# Nanobody replacements against a bacterial Gfo/Idh/MocA-like protein

Our target is a bacterial Gfo/Idh/MocA-like oxidoreductase N-terminal domain-containing protein.

Target sequence: MQKSKVGIIGCGKISGIYLQRCKLFEILDVVACADIDIEKAKKRVKEFNVPKACSVEELLCDGEIEIIVNLTIPQAHAEENVGQR

Starting nanobody, numbered sequentially along the chain: QVQLQESGGGLVQTGGSLRLSCKASGRTSSLTQMAWSRQAPGKQREFVASIASLLDFPYYSGSVKGRFTVSRDNAKETVYLQMNDLKPEDSAVYYCAAVGGGIIARRVEHFAYWGRGTQVTVSS

Co-folded model of the target and the binder:
Amino acid sequence: MQKSKVGIIGCGKISGIYLQRCKLFEILDVVACADIDIEKAKKRVKEFNVPKACSVEELLCDGEIEIIVNLTIPQAHAEENVGQR
Amino acid sequence: QVQLQESGGGLVQTGGSLRLSCKASGRTSSLTQMAWSRQAPGKQREFVASIASLLDFPYYSGSVKGRFTVSRDNAKETVYLQMNDLKPEDSAVYYCAAVGGGIIARRVEHFAYWGRGTQVTVSS
């Protein structure tokens, strides 16, 4: 089964829960995390063994990424659309 | 619910241009991306282009990059696809698609809402 390559924008507190849940799904492969504060992205990639921390623009331009989840906006925090907490 | 309605399809000669429109209605405030896909007879539906609503970031498949331009009119809840230098292999039913929840999808299987499609036919 082919895994979907996922990029995460927003490496604050919500991203930890999201990354933890993504590890439970064998069909998802988080390949990059991005944040305006690059140190937050570096912390999360180290914590969750994600291959790359990068800028938001670099993530958006990465053609290998099939799904991008932007956790910096209110629409991403709705319980029906994303994982809770 | 979100409804998507495409318009602007038609018959055009090779080398010609068309502009497609997709109007979103309903609970559109939850949407984070609108996109275009297409399906030719006997082929799988394929991603064409998208624009992330709040990031205003366009993304294109390799087969259309440089020839197609996606754009958005936030005031009208409308996304456009300007198709230039059309080729017979661009002939297909073009579908508008959308997704919310912070998702920016680049594969057709990850979109939540679909329009009914508009036919584009490019003659030799």
């Amino acid at each position: 089964m082919q895994k979907s390559k996922v990029g995460i924008i927003g490496c604050g507190k919500i991203s930890g829960i999201y990354l933890q849940r993504c590890k439970l799904f064998e069909i998802l492969d988080v390949v990059a995390c991005a944040d305006i504060d690059i140190e937050k992205a570096k912390k999360r990639v180290k914590e969750f063994n994600v291959p790359k921390a990068c800028s938001v623009e670099e993530l958006l331009c990465d053609g290998e990424i099939e799904i991008i989840v932007n956790l910096t906006i209110p629409q991403a925090h709705a319980e029906e659309n994303v994982g809770q907490r | 619910q979100v409804q998507l309605q495409e318009s602007g399809g038609g018959l055009v000669q090779t080398g010609g241009s068309l502009r497609l429109s997709c109007k979103a209605s309903g609970r559109t405030s939850s949407l984070t991306q609108m996109a275009w896909s297409r399906q030719a007879p006997g082929k799988q539906r394929e991603f064409v282009a998208s624009i992330a609503s709040l990031l205003d970031f366009p993304y294109y498949s390799g087969s259309v990059k440089g020839r197609f331009t996606v754009s958005r009119d936030n005031a009208k809840e409308t996304v456009y696809l300007q198709m230039n230098d059309l080729k017979p292999e661009d002939s297909a039913v073009y579908y508008c698609a959308a997704v919310g929840g912070g998702i920016i999808a680049r594969r057709v299987e990850h979109f939540a809402y679909w329009g009914r499609g508009t036919q584009v036919t490019v003659s030799s």

Every structure and binding outcome here is a computed prediction, not a measurement.

## Round 1: G101N

We begin in the binder's CDR3 with G101N, which leaves predicted binding about the same. Glycine only brushes the target's Q75, A76 and N81, and asparagine just grazes the first two. The added amide finds no steady partner, so the starting design remains our template, the best design so far.

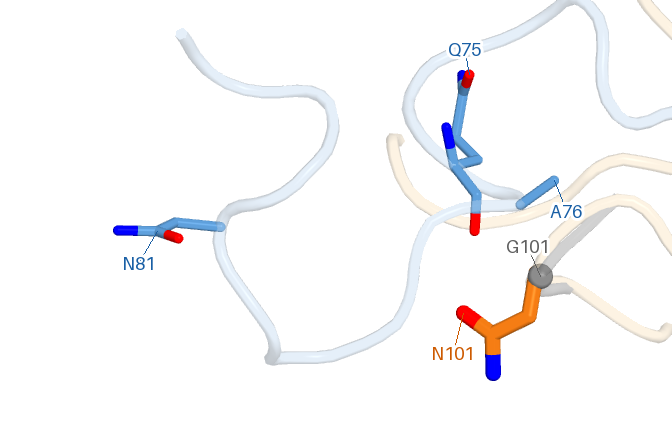
G101N near target Q75, A76 and N81, with the old side chain gray, the new one orange and target residues blue. Only one of the repeated predictions is pictured each time, with dashes for its possible hydrogen bonds; the description keeps to bonds found in a majority of the models.

## Round 2: H110W

H110W, also in CDR3, is predicted to strengthen binding. Histidine rests against the target's I67, while tryptophan reaches L28 and G83 too, so its larger ring probably buries more nonpolar surface. CDR2 adjusts as well: L54 moves from target I73 to L60, L55 loosens from L60, and Y59 gains a hydrogen bond to the target's G63 backbone. This becomes the template.

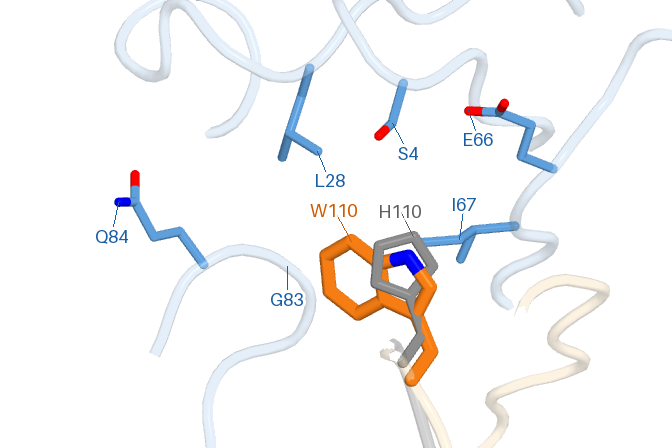
H110W with target L28, I67 and G83.

## Round 3: I104V/R106K

The CDR3 pair I104V/R106K is inferior by the score. Valine preserves isoleucine's packing and backbone hydrogen bond with target I68. Arginine 106 bonds to the backbone of target L60, D62 and I65, and lysine keeps only the last two. Arginine's branched tip may suit that cluster of carbonyls better, although the smaller valine could also contribute.

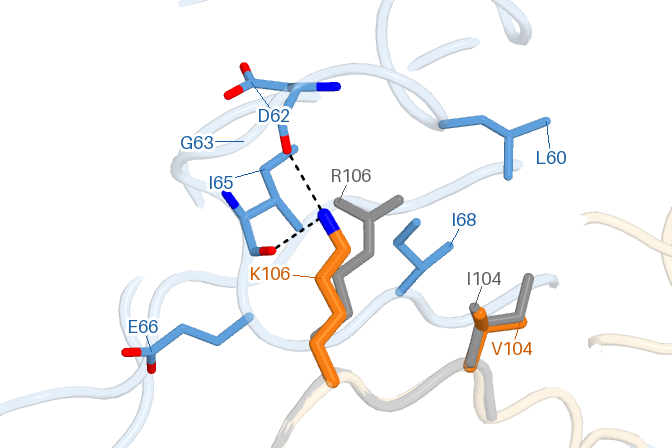
I104V/R106K with target L60, D62, I65, E66 and I68.

## Round 4: R106Q/W110F

With R106Q/W110F, the model predicts weaker binding. Glutamine retains hydrogen bonds to the target backbone at I65 and E66 but gives up L60 and D62. Phenylalanine still meets target I67, without reaching L28 or G83. Both side chains are smaller and cover less of the target, and we cannot divide the cost between them.

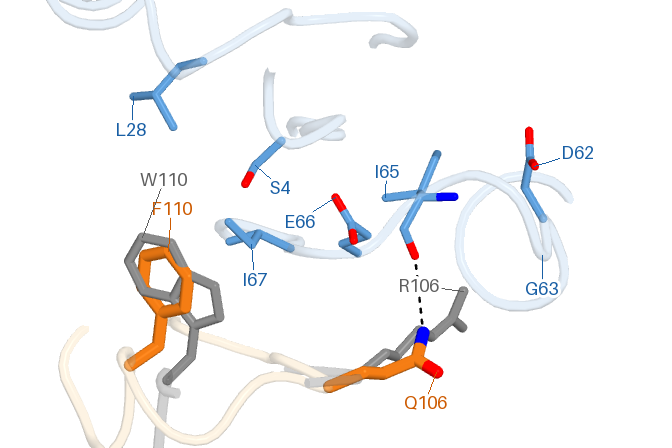
R106Q/W110F with target L28, D62, I65, E66 and I67.

## Round 5: I104P

I104P is far inferior by the score, and no reliable binding pose emerges. In the template, I104 pairs its backbone with I68, on a strand of the target. Proline has no amide hydrogen to donate and restricts the backbone's shape, so it plausibly breaks that pairing.

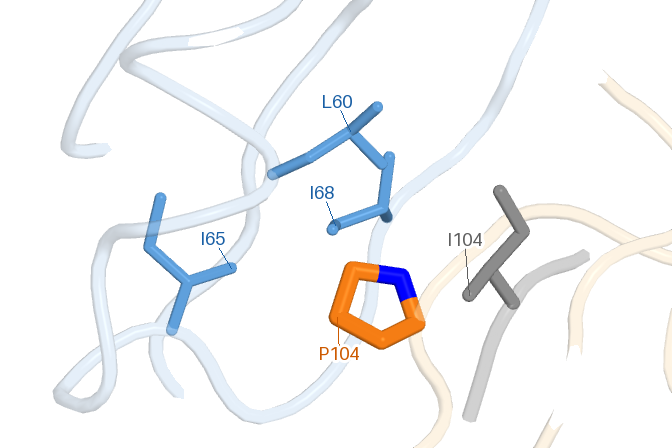
I104P laid onto the earlier design's pose, with target L60, I65 and I68.

## Round 6: G102K

Next comes G102K in CDR3, which is predicted to weaken binding. The backbone hydrogen bond to target N70 survives, and lysine adds packing against target Y18. But the pose shifts, costing the binder its S29 bond to Q75 and its L54 contact with L60. A side chain here seems hard to accommodate.

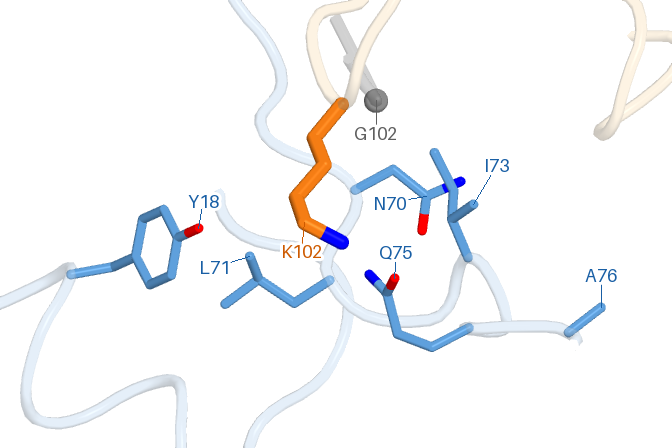
G102K with target Y18, N70 and Q75.

## Round 7: L55F

In CDR2, L55F makes no appreciable difference to the score. Leucine is hardly in contact with the target's L60, whereas phenylalanine settles against it. An extra hydrophobic contact does not guarantee a gain, and the template stays.

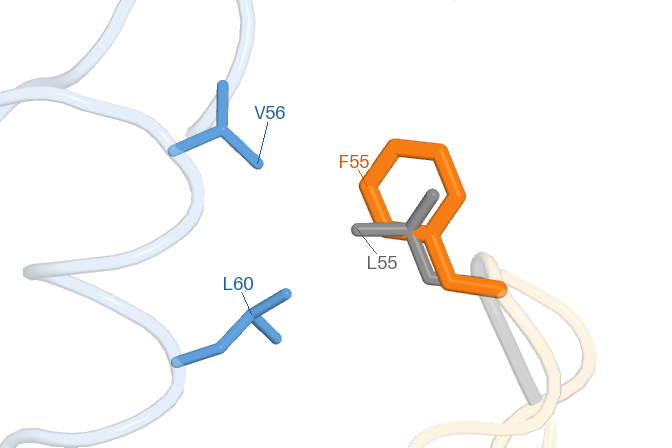
L55F with target V56 and L60.

## Round 8: F57I

Two residues along, F57I is predicted to weaken binding. Phenylalanine spans L60 and C61 on a target helix, but isoleucine reaches only L60. Both side chains are hydrophobic, so the ring's breadth is probably what matters.

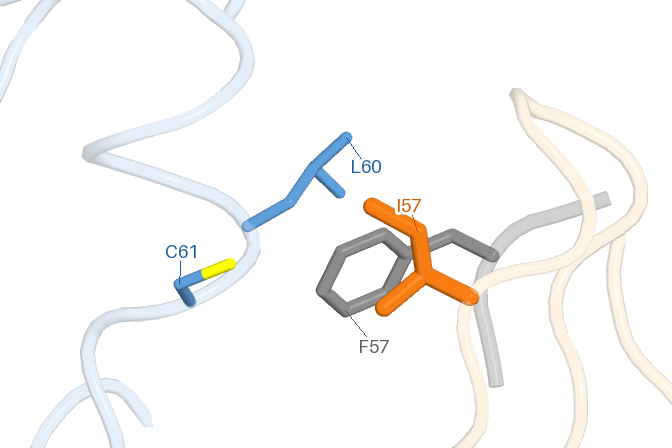
F57I with target L60 and C61.

## Round 9: G102P/I104T

G102P/I104T is predicted to weaken binding greatly. The backbone bonds to target N70 and I68 persist, and proline adds contact with V69. Elsewhere, binder S29 loses its bond to Q75, and L54 slips from L60 to I73. Proline may strain the loop, and threonine puts a hydroxyl against nonpolar I68, so either could be responsible.

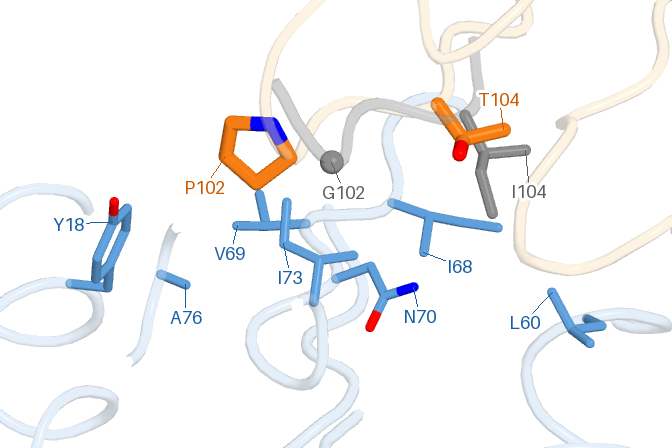
G102P/I104T with target I68, V69 and N70.

## Round 10: Y59T/W110R

By the score, Y59T/W110R is far inferior. In CDR2, threonine loses tyrosine's hydrogen bond to the target's G63 backbone and makes no lasting contact. Arginine at 110 keeps target I67 and bonds to S4, but leaves L28 and G83. The new polar contact apparently cannot make up for removing both aromatic residues.

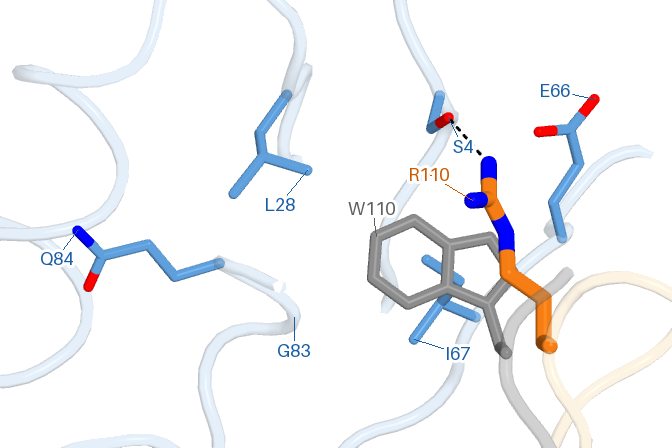
W110R with target S4, L28, I67 and G83.

## Round 11: I104K

For I104K, predicted binding is much weaker, and the model cannot place the binder with confidence. Unlike proline, lysine can still donate a backbone hydrogen bond. The likely problem is its side chain, which brings a charge to the spot where isoleucine lies against the target's nonpolar I68.

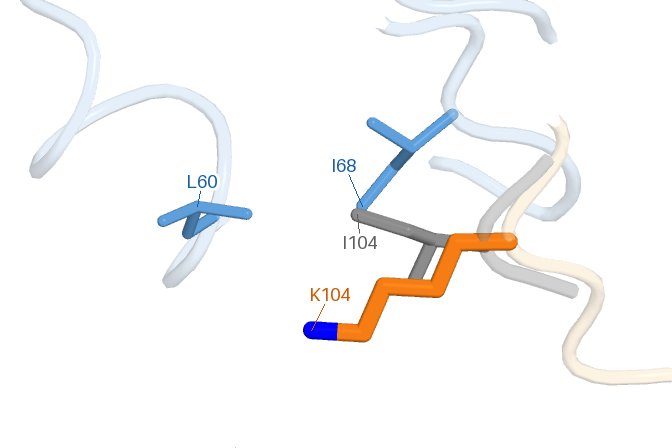
I104K with target L60 and I68.

## Round 12: T32I/G102S

T32I/G102S comes out inferior by the score. In CDR1, threonine skims target I73, and isoleucine has no steady contact. Serine at 102 keeps the backbone bond to target N70 and adds packing on I73. These contacts do not explain the decline, although it fits a preference for glycine at 102.

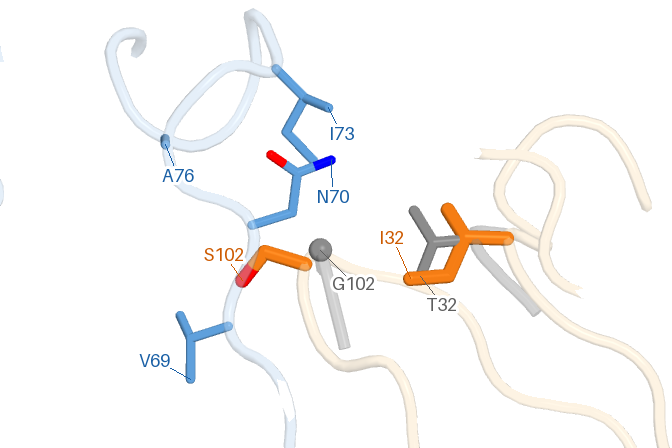
T32I/G102S with target V69, N70 and I73.

## Round 13: L55R/E109R

L55R/E109R is predicted to strengthen binding. In CDR2, arginine 55 trades leucine's faint contact with target L60 for packing on V56. In CDR3, glutamate 109 has no stable partner, whereas arginine forms a salt bridge with target E66 and a hydrogen bond with S4.

Binder W110 also gains a bond to E66, while R107 loses its salt bridge there, and the Y59 bond to target G63 and R106 bond to target I65 disappear. Reversing the charge near E66 is a plausible benefit, but neither replacement is tested alone. Both enter the template.

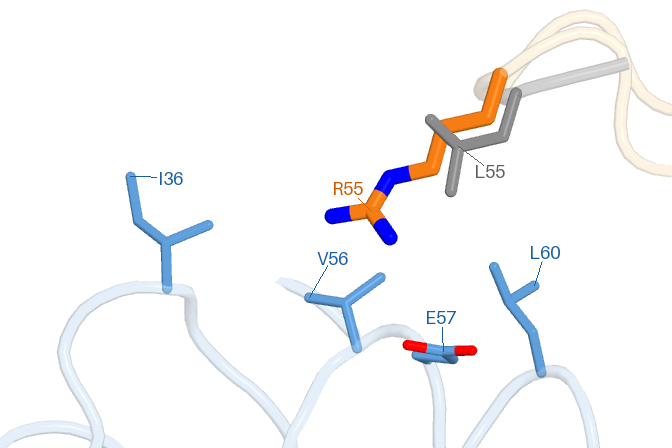
L55R with target V56, E57 and L60.

## Round 14: L54E

Back in CDR2, L54E is far inferior by the score. Leucine packs against target L60, while glutamate lies against I73 instead. Binder F57 also loses C61, though T32 gains contact with Q75. A carboxylate is probably costly to bury among these nonpolar target residues.

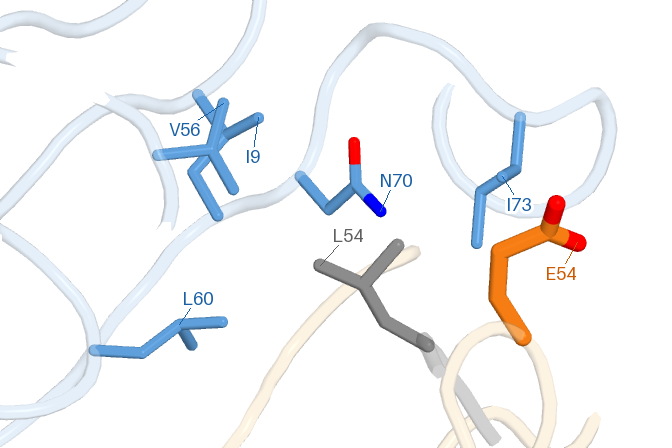
L54E with target V56, L60 and I73.

## Round 15: S29V

The CDR1 replacement S29V leaves the score essentially level. Serine has a backbone hydrogen bond to target Q75, and valine only grazes that residue. The bond therefore appears to contribute little, and we keep the template.

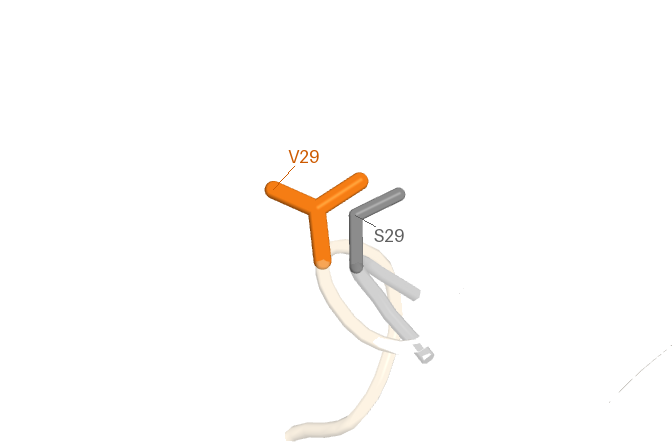
S29V, with no target residue close enough to be drawn.

## Round 16: R107Y

R107Y in CDR3 is expected to weaken binding. Both side chains lie against target E66, and the variant even gains a salt bridge from binder R55 to target E57. The contacts offer no clear explanation, though losing a positive charge beside E66 may matter.

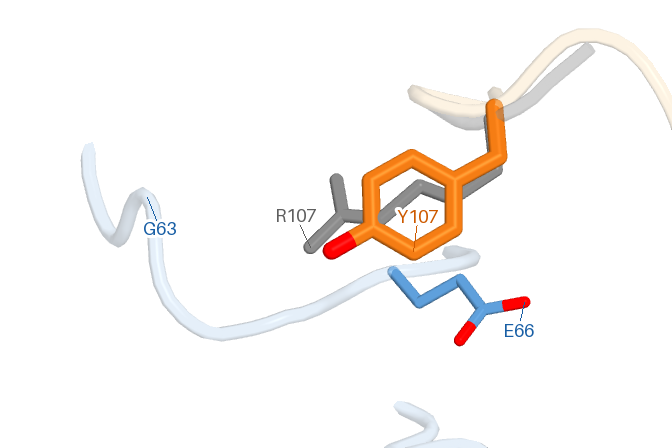
R107Y with target G63 and E66.

## Round 17: A112D

A112D, late in CDR3, is superior by the score. Alanine makes no steady contact, but aspartate forms a salt bridge with the target's R85. Binder I103 now packs on V82 and R85, and W110 gains a backbone hydrogen bond to R85, while R106 stops packing on E66. The charge pair seems to draw the end of the target chain against the loop. We carry this forward as the template.

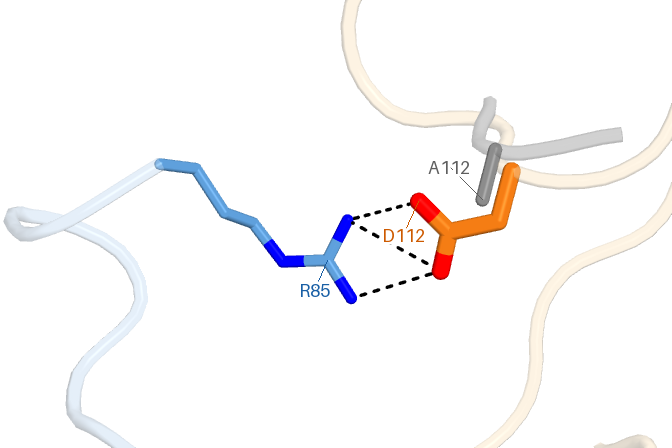
A112D with target R85.

## Round 18: F57N

F57N is predicted to weaken binding sharply. Like isoleucine earlier, asparagine keeps target L60 and loses C61. Binder R106 regains contacts with I65 and E66, while Y59 stops packing on G63. Asparagine is polar as well as small, which may explain the larger penalty on this hydrophobic patch.

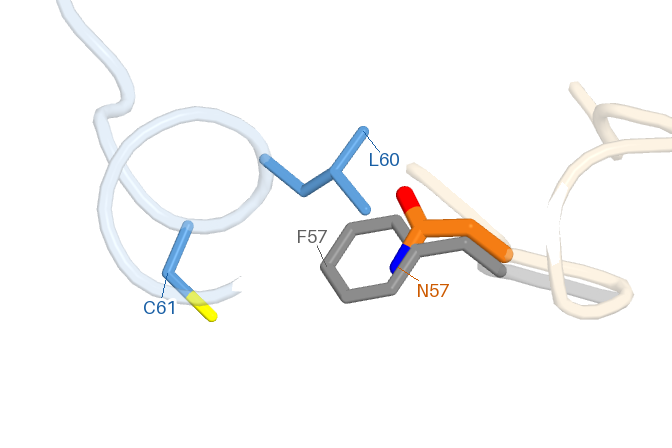
F57N with target L60 and C61.

## Round 19: G102R/I103D

G102R/I103D is far inferior by the score and yields no dependable pose. In the template, G102 bonds to target N70 through the backbone, and I103 packs against I67, V82 and R85. Bulk at 102 or charge at 103 could each disrupt this closely fitted stretch.

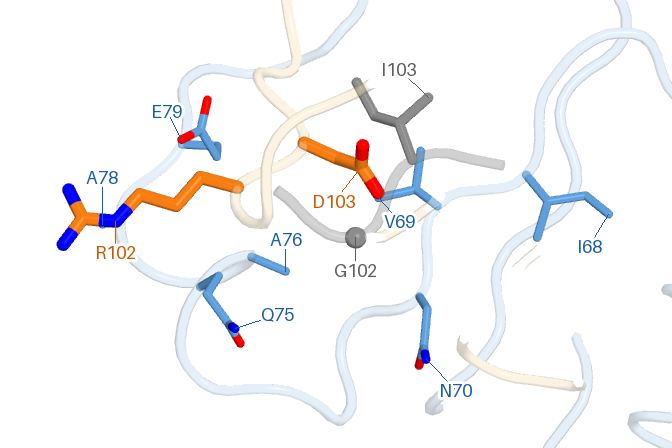
G102R/I103D laid onto the earlier design's pose, with target I68, V69, N70 and E79.

## The resulting design

The best design is the template from round 17, carrying L55R/E109R/H110W/A112D. It is far superior to the start by the score, and its interface is predicted with confidence.

Final sequence: QVQLQESGGGLVQTGGSLRLSCKASGRTSSLTQMAWSRQAPGKQREFVASIASLRDFPYYSGSVKGRFTVSRDNAKETVYLQMNDLKPEDSAVYYCAAVGGGIIARRVRWFDYWGRGTQVTVSS

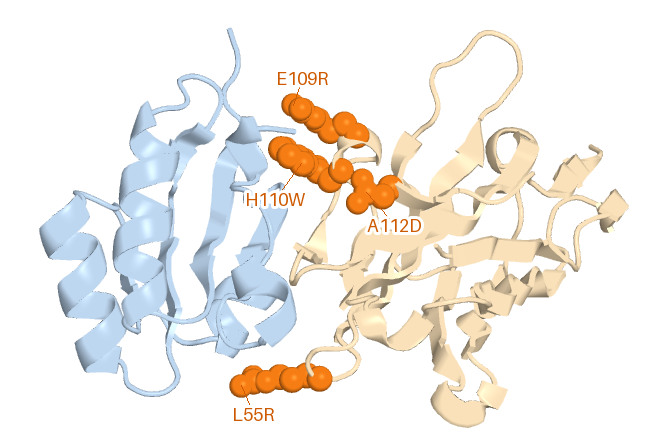
The whole final complex, with the target pale blue, the binder pale orange and side chains that differ from the start as orange spheres.

## What this target wants

The predictions favor a CDR3 that runs along the target's E66 to N70, pairing backbone with backbone at binder positions 102, 104 and 106. They favor glycine at 102, nonpolar isoleucines at 103 and 104, and an arginine at 106 that reaches the target's backbone carbonyls. The evidence for 103 and 106 comes only from paired replacements. At 110, the broad ring of tryptophan is preferred, ultimately covering target E66, I67, V82 and R85.

Around that core, the predictions favor complementary charges: aspartate at binder 112 for target R85, and arginine at 107 beside target E66. Arginines at 55 and 109 help as a pair, although 109 is not among the final design's steady contacts.

In CDR2, the target's L60 and C61 are best served by leucine at 54 and phenylalanine at 57, with Y59 reaching target G63. Binder positions 29 and 101 appear tolerant of the replacements tried.

What the predictions disfavor is proline or charge at 104, added bulk at 102, an acid at 54, and a smaller or polar side chain at 57.